Tuning a minibinder against SdpR

The target is the transcriptional repressor SdpR.

Target sequence: MQDFLVAIADPVRRGALSIIWDGGEHCVCELMAKLGVTQSRMSRHMKALKLAGIVVDRRDAQWVRYRRNTDLPDEYNAIIEAVLNAEQHDKRNVA

Starting binder sequence: SKKALKKYKKKKKRLKALKKAAKSFFDNIIKYIKKLEKKIKKLAKKAKKDDDDDDDDDDDDDDDEDDLKELKEQLENVKELFILLARAVANA

Co-folded model of the target and the binder:
Amino acid sequence: MQDFLVAIADPVRRGALSIIWDGGEHCVCELMAKLGVTQSRMSRHMKALKLAGIVVDRRDAQWVRYRRNTDLPDEYNAIIEAVLNAEQHDKRNVA
Amino acid sequence: SKKALKKYKKKKKRLKALKKAAKSFFDNIIKYIKKLEKKIKKLAKKAKKDDDDDDDDDDDDDDDEDDLKELKEQLENVKELFILLARAVANA
Repeated sequence: MQDFLVAIADPVRRGALSIIWDGGEHCVCELMAKLGVTQSRMSRHMKALKLAGIVVDRRDAQWVRYRRNTDLPDEYNAIIEAVLNAEQHDKRNVA
Repeated sequence: SKKALKKYKKKKKRLKALKKAAKSFFDNIIKYIKKLEKKIKKLAKKAKKDDDDDDDDDDDDDDDEDDLKELKEQLENVKELFILLARAVANA
């Protein structure tokens, strides 16, 4: 529980989850480019998400690819989806 | 249509799971905030109280200030998470 909350509290990690939760596998190179962080910082963020059980990784030559952990309990996935959606709507609901 | 009904039932199940889970997550977020505030207060007190030869050349005060900044940042991130979760539940 605590590791999960700490993992999703960071705004850069929520940005990565926003990309990953669209589906498929995502190279750390894509994540670092889209989020504007260095490779080492992105790797540290993704390691934190992996250790919390939120994402799983797969090695692809010199790059690591990340996807959703499908074994994540439904309640944790529901929290992630809700928080990510609320963050997007917060930007759109100016009026 | 049957597809629309299946989508509606799946959304309703997810909303029920979110509301049930959110109560637990709010409680845990509050507990973690209090834990962080306690750690911050304790570390800030240690930094002021160390005149007892603890201010030697090993840079303990600098490490304590960096740790304090990190804890305060974690606290702000967790507070923002609370706000986001509250908005998510209200918007659901």

All structures and binding effects here are model predictions and should not be taken as laboratory results.

Q: How does Phe25Ile with Leu84Asn alter the way the starting binder, our first reference, recognises the target?

A: Predicted recognition worsens sharply. Phe25, in the binder's first helix, nestles among target Met1, Phe4, Leu5, Tyr76 and Ile79, and isoleucine no longer reaches the aromatic Phe4 and Tyr76. Leu84, in the second helix, rests against target Arg14, Val83 and Glu87, whereas asparagine only grazes that area. Binder Asn77 gains contact with target Pro11. Both mutations remove nonpolar surface, so either could be responsible. The starting design remains the reference.

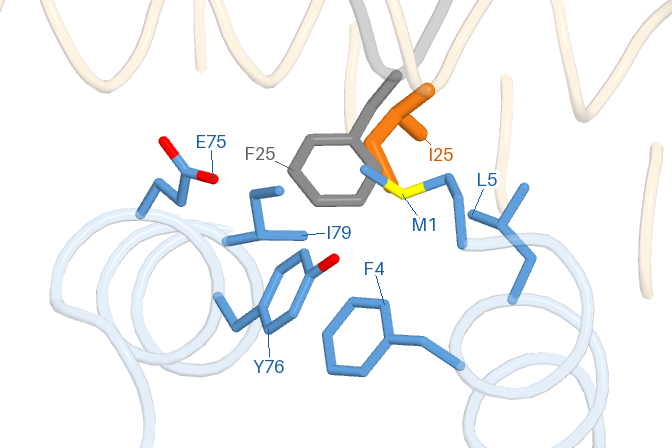
Phe25Ile beside target Met1, Phe4, Leu5, Tyr76 and Ile79, with the old side chain in gray, the new one in orange and target residues in blue. Only one of the repeated predictions is pictured each time, with dashes for its possible hydrogen bonds; the description keeps to bonds found in a majority of the models.

Q: Is Ile83Val expected to increase the affinity of the binder for the target?

A: No; essentially no change is expected. Binder position 83 lies in the second helix, but neither side chain makes lasting contact with the target. Trimming one carbon here probably leaves the binding surface alone, and the reference keeps isoleucine.

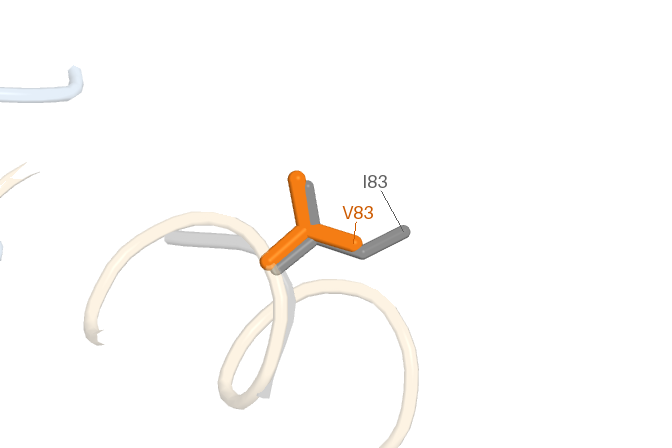
Ile83Val, with no target residue near enough to draw.

Q: Does Asp66Phe compromise recognition of the target?

A: No, predicted recognition is about the same. Swapping an acid for an aromatic ring is a big chemical change, but both residues, early in the binder's second helix, stay clear of the target. The ring apparently has nothing there to cover, and it is not kept.

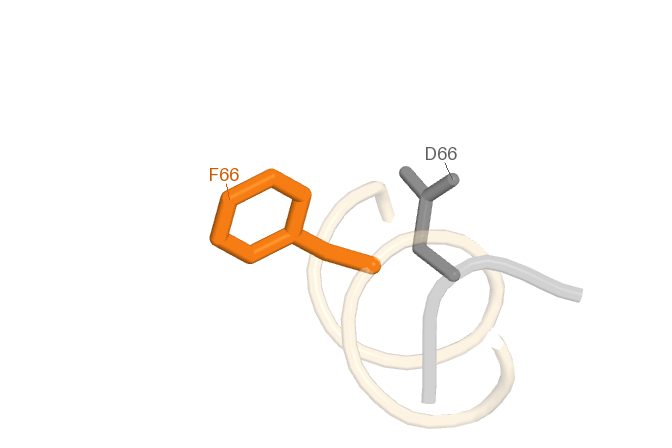
Asp66Phe, with no target residue in drawing range.

Q: Suppose someone swapped in Glu80His and Ala88Met. Would that be an upgrade for binding?

A: No, the prediction is a downgrade. In the binder's second helix, histidine turns Glu80's glancing contact with target Arg14 into a hydrogen bond, while methionine meets target Ala82 just as Ala88 does. Losing a negative charge near an arginine may cost something, or methionine may be too bulky for its spot; this pair cannot tell us which. Neither is carried forward.

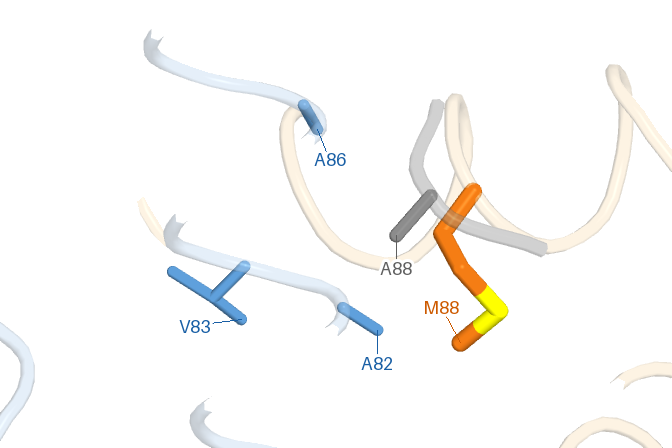
Ala88Met beside target Ala82, Val83 and Ala86.

Q: How does Arg87Met alter the way the binder recognises the target?

A: Predicted recognition improves. Arg87, near the end of the binder's second helix, forms a salt bridge with Asp90 in a target loop, and methionine simply lies against the same residue. Salt bridges exposed to water often contribute little, so a snug uncharged side chain may serve better, though the contacts alone do not settle the reason. This candidate becomes the reference.

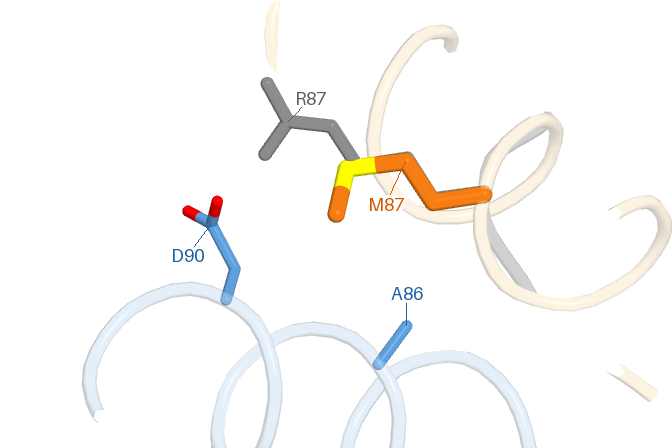
Arg87Met beside target Ala86 and Asp90.

Q: Is Leu85Phe expected to increase the affinity of the binder for the target?

A: No; no real change is expected. Both side chains reach from the binder's second helix to target Ile79 and Val83. Elsewhere, binder Tyr32 takes over from Ile29 against target Leu5, and binder Phe25 loses target Tyr76. The site seems to accept a larger nonpolar group without a net gain, so Leu85 stays.

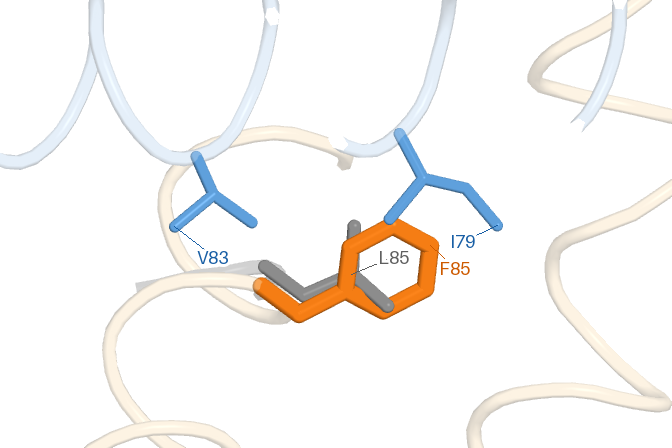
Leu85Phe beside target Ile79 and Val83.

Q: Does Asp53Thr compromise recognition of the target?

A: No, recognition is essentially unaffected in the model. Position 53 belongs to the acidic loop between the binder's helices, and neither residue settles against the target. One charge fewer there seems to matter little, and the reference is unchanged.

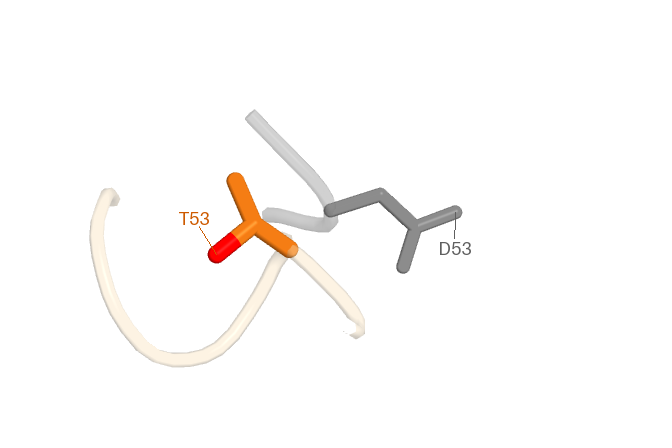
Asp53Thr, with the old binder overlaid on the new pose and no target residue near enough to draw.

Q: Suppose someone swapped in Phe25Leu and Leu71Asp. Would that be an upgrade for binding?

A: No, a large downgrade is predicted. Leucine at binder position 25 holds on to target Met1, Leu5 and Ile79 but gives up Phe4 and Tyr76, and binder Leu85 slips off target Val83. Position 71 has no lasting target contact either way, but aspartate is poor at forming helices and could unsettle the binder's second helix. Both mutations are dropped.

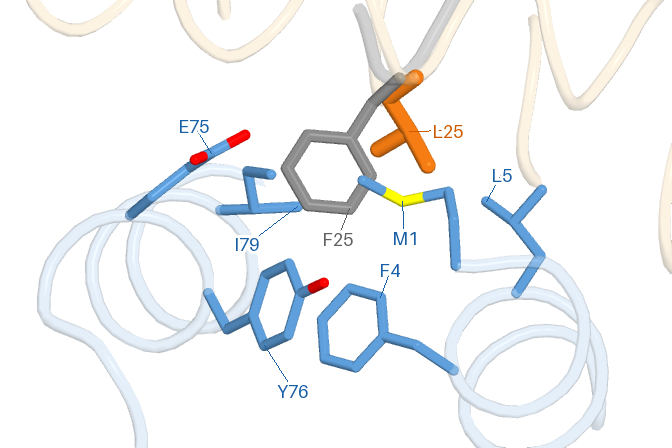
Phe25Leu beside target Met1, Phe4, Leu5, Tyr76 and Ile79.

Q: How does Asp57Glu alter the way the binder recognises the target?

A: Predicted recognition hardly changes. The mutation lengthens a side chain in the binder's loop while preserving its charge, and neither form engages the target. The reference keeps Asp57.

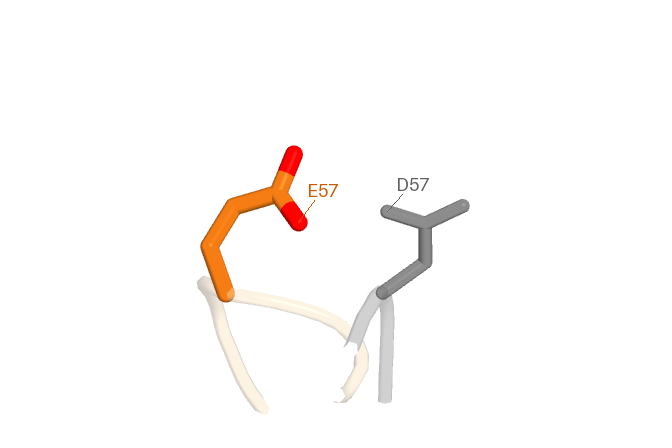
Asp57Glu, with the old binder superimposed on the new pose and no target residue in drawing range.

Q: Is Asp61Glu expected to increase the affinity of the binder for the target?

A: No; affinity is expected to stay much the same. This is the same conservative swap farther along the binder's loop, again without a partner on the target. It is not carried forward.

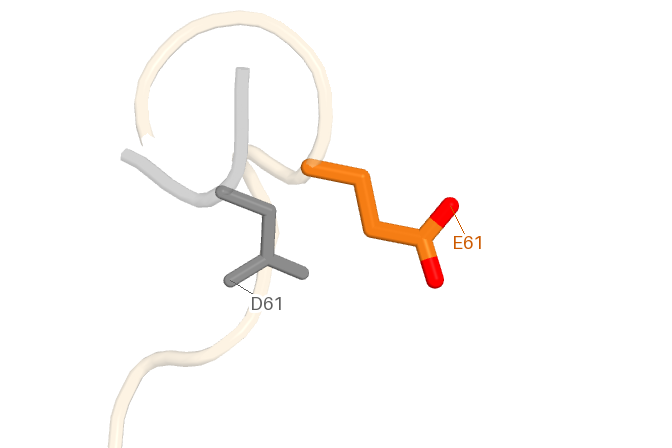
Asp61Glu, with no target residue close enough to show.

Q: Does Ala17Ile with Lys69Arg compromise recognition of the target?

A: No, predicted recognition improves. Ala17, in the binder's first helix, makes no lasting target contact, whereas the larger isoleucine brushes target Asp74, Glu75 and Ala78. Position 69, in the second helix, stays positive and away from the target. A slightly wider interface is a plausible explanation, but the new contacts are light and neither mutation is tested alone. Both join Met87 in the new reference.

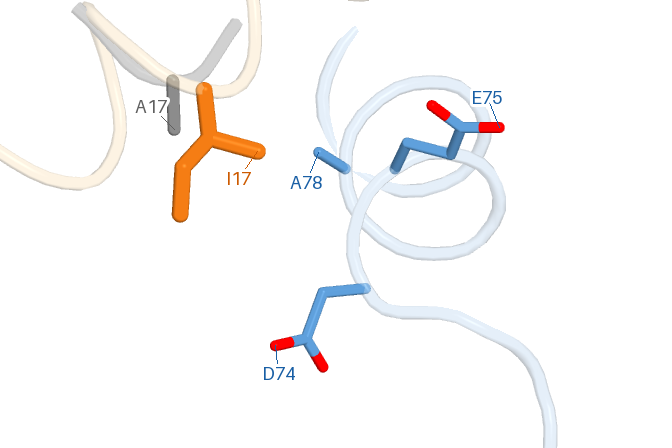
Ala17Ile beside target Asp74, Glu75 and Ala78.

Q: Suppose someone swapped in Glu80Ile and Leu85Glu. Would that be an upgrade for binding?

A: No, the model predicts a steep downgrade. In the current reference, binder Glu80 forms a salt bridge with target Arg92, while also lying near the like-charged Asp90. Isoleucine gives up both and only skims target Arg14. Glutamate at binder position 85 keeps target Val83 but loses Ile79, as does binder Leu18. Pushing a charge against a nonpolar patch is probably costly, and the lost bridge may add to that. The reference stands.

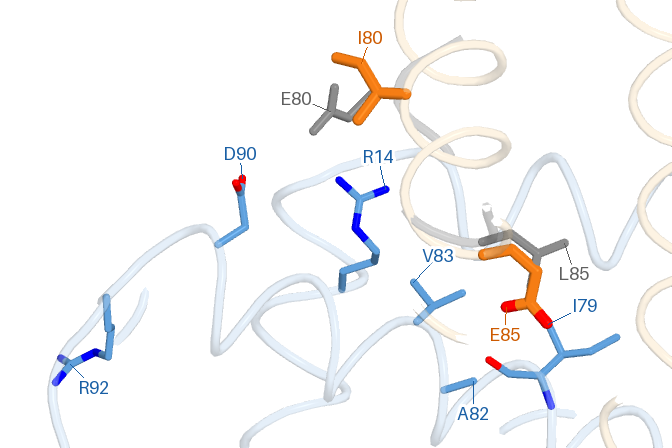
Leu85Glu and Glu80Ile with target Arg14, Ile79, Val83, Asp90 and Arg92.

Q: How does Phe25Tyr with Asn28Tyr alter the way the binder recognises the target?

A: Predicted recognition becomes much worse. Tyr25 retains the phenylalanine's partners and adds a hydrogen bond to target Glu75. A turn along the binder's helix, Tyr28 extends beyond target Met1 to Leu5 and hydrogen-bonds to Gln2. However, binder Ala21 loses target Ile79, and binder Glu80 loses its bridge to target Arg92. The extra bulk may shift the binder's seating, so added contacts need not mean a better fit. Neither tyrosine is kept.

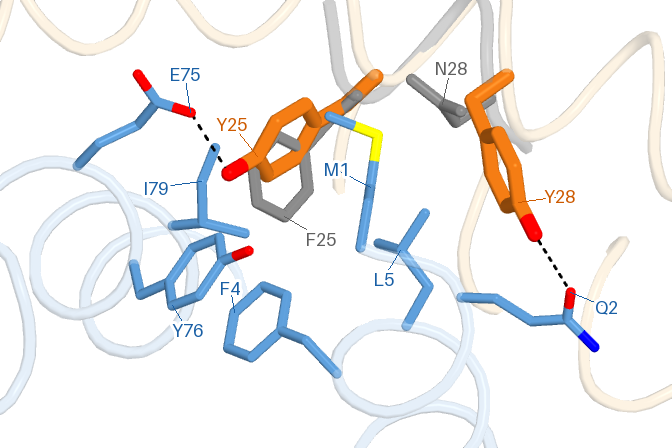
Phe25Tyr and Asn28Tyr with target Met1, Gln2, Phe4, Leu5, Glu75, Tyr76 and Ile79.

Q: Is Phe25Lys with Leu85Ile expected to increase the affinity of the binder for the target?

A: No; a large decrease is expected. The binder's lysine stretches along the same target residues as the ring and forms a salt bridge with Glu75, but a thin, charged chain is probably a poor filler for this greasy site. Binder Ile85, branched close to the backbone, keeps target Ile79 and loses Val83. Binder Asn28 also leaves target Met1, and the bridge to target Arg92 disappears. The causes cannot be separated, and both mutations are set aside.

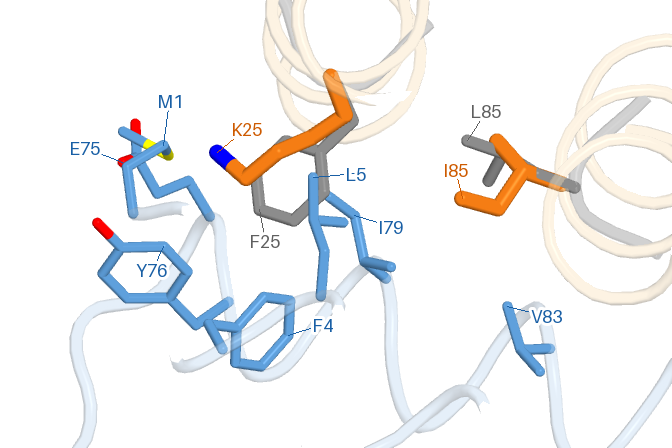
Phe25Lys and Leu85Ile with target Phe4, Leu5, Glu75, Tyr76, Ile79 and Val83.

Q: Does Ile29Val with Ala88Leu compromise recognition of the target?

A: Yes, predicted recognition is badly compromised. Binder Val29 still meets target Leu5, and binder Leu88 still meets target Ala82. Nearby, binder Leu84 loses target Val83, and binder Glu80 switches from target Arg92 to Arg14. As with methionine earlier, a large residue at 88 may wedge the helices apart, although the shorter valine could also contribute. The reference is retained.

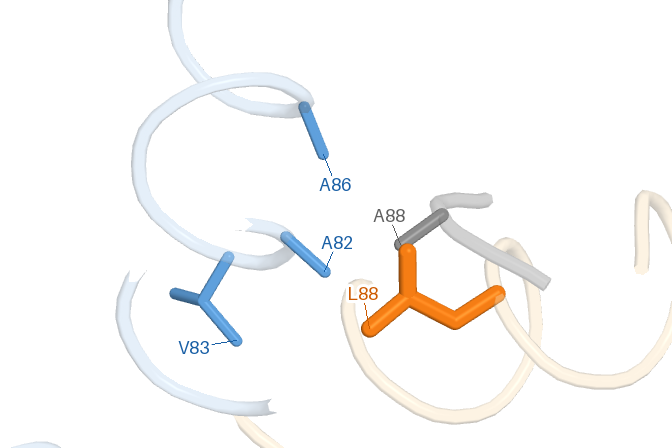
Ala88Leu beside target Ala82, Val83 and Ala86.

Q: Suppose someone swapped in Phe25Leu by itself. Would that be an upgrade for binding?

A: No, a downgrade is predicted. The binder's leucine again misses target Phe4 and Tyr76, while binder Leu85 loses target Ile79 and the bridge to target Arg92 breaks. With no second mutation, the loss belongs to position 25, probably because leucine fills the site less fully than a ring. The steeper fall alongside Leu71Asp suggests that the aspartate did harm too, though the reference then was different. Phe25 stays.

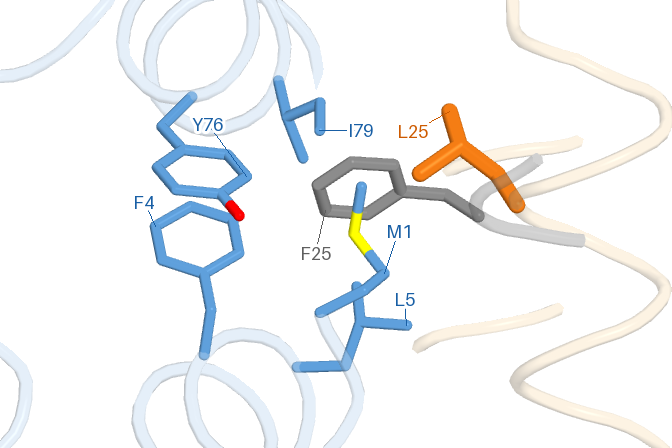
Phe25Leu with target Met1, Phe4, Leu5, Tyr76 and Ile79.

Q: How does Ala21Leu with Tyr32Gln alter the way the binder recognises the target?

A: Predicted recognition worsens greatly. Both sites are in the binder's first helix. Ala21 fits against target Glu75 and Ile79, yet the larger leucine retains only Glu75. Tyr32 covers target Gln2 and Val6, and glutamine keeps only Gln2. Binder Leu85 also parts from target Val83. Crowding at 21, lost nonpolar cover at 32, or both could explain the result. Neither mutation is adopted.

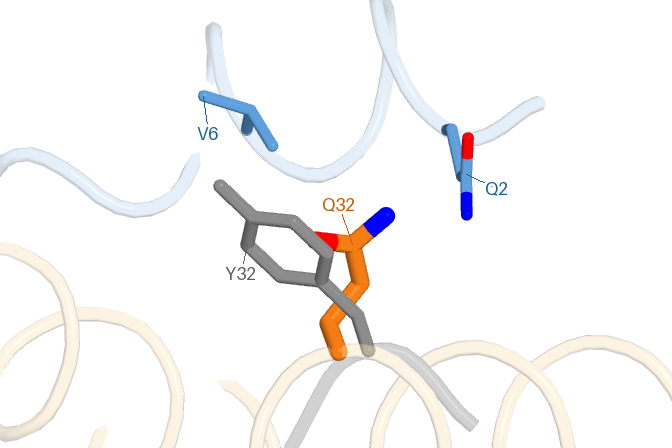
Tyr32Gln beside target Gln2 and Val6.

Q: Is Asn28Gln expected to increase the affinity of the binder for the target?

A: No; little change is expected. Binder Asn28 rests against target Met1, while the longer glutamine lightly brushes Met1, Gln2 and Leu5. Binder Phe25 trades target Tyr76 for Ile8, and binder Tyr32 picks up target Leu5. These shifts appear to balance out, and the reference keeps asparagine.

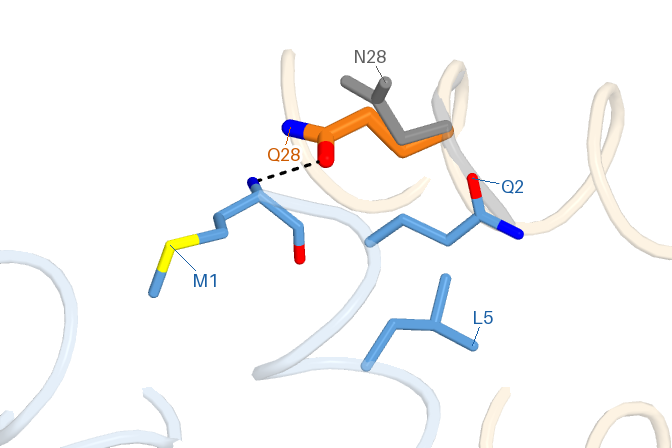
Asn28Gln beside target Met1, Gln2 and Leu5.

Q: Does Ile17Met with Leu84Ile compromise recognition of the target?

A: Yes, recognition is compromised in the prediction. Binder Met17 still skims target Asp74 and Ala78 but not Glu75. Binder Ile84 keeps target Val83 while losing Arg14 and Glu87, and its neighbour Leu85 loses target Val83. Leucine's shape may reach across this site better than isoleucine's, though position 17 could share the cost. The reference holds.

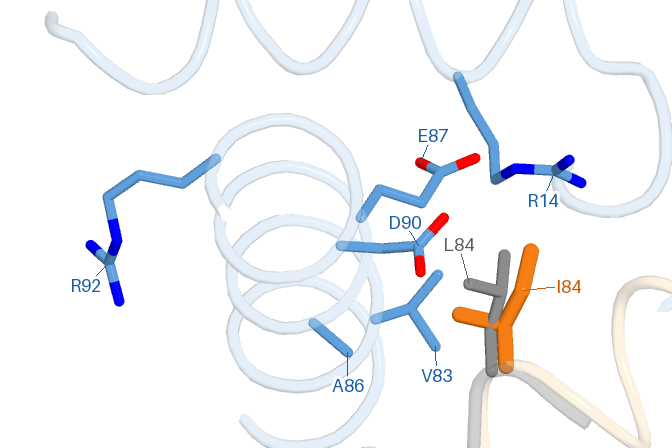
Leu84Ile beside target Arg14, Val83 and Glu87.

The best design overall carries Ala17Ile, Lys69Arg and Arg87Met. It is predicted to bind far better than the starting design, with a confidently modelled interface.

Final binder sequence: SKKALKKYKKKKKRLKILKKAAKSFFDNIIKYIKKLEKKIKKLAKKAKKDDDDDDDDDDDDDDDEDDLRELKEQLENVKELFILLAMAVANA

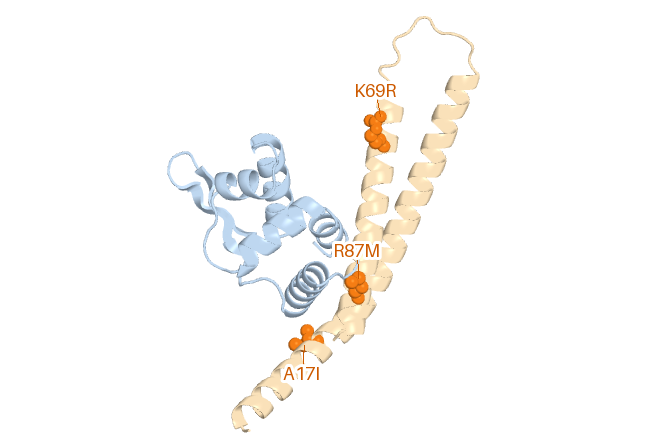
The whole final complex, with the target in pale blue, the binder in pale orange and side chains that differ from the start as orange spheres.

The predictions favor a mostly nonpolar face spread over both binder helices. On the first, they favor phenylalanine at 25, among target Met1, Phe4, Leu5, Tyr76 and Ile79. Around it, binder Leu18 covers target Ala78, Ile79 and Ala82, and binder Ile29 and Tyr32 cover target Leu5 and Val6. Binder position 28 accepts either asparagine or glutamine.

On the second helix, binder Leu81 lies against target Leu5, Ile8, Ala9 and Val83, and binder Glu80 pairs with target Arg92. The predictions favor leucine at 84, leucine or phenylalanine at 85, and methionine over arginine at 87. Isoleucine at 17 is favored in combination with Arg69.

They argue against shrinking Phe25 and, less certainly because these mutations come in pairs, against enlarging Ala21 or Ala88, putting polar or charged groups at 25, 84 or 85, or using isoleucine at 84 or 85. A new hydrogen bond or salt bridge does not guarantee a predicted gain, and the changes tried in the binder's loop and at 66 and 83 make little difference. What the predictions favor most consistently is a close nonpolar fit.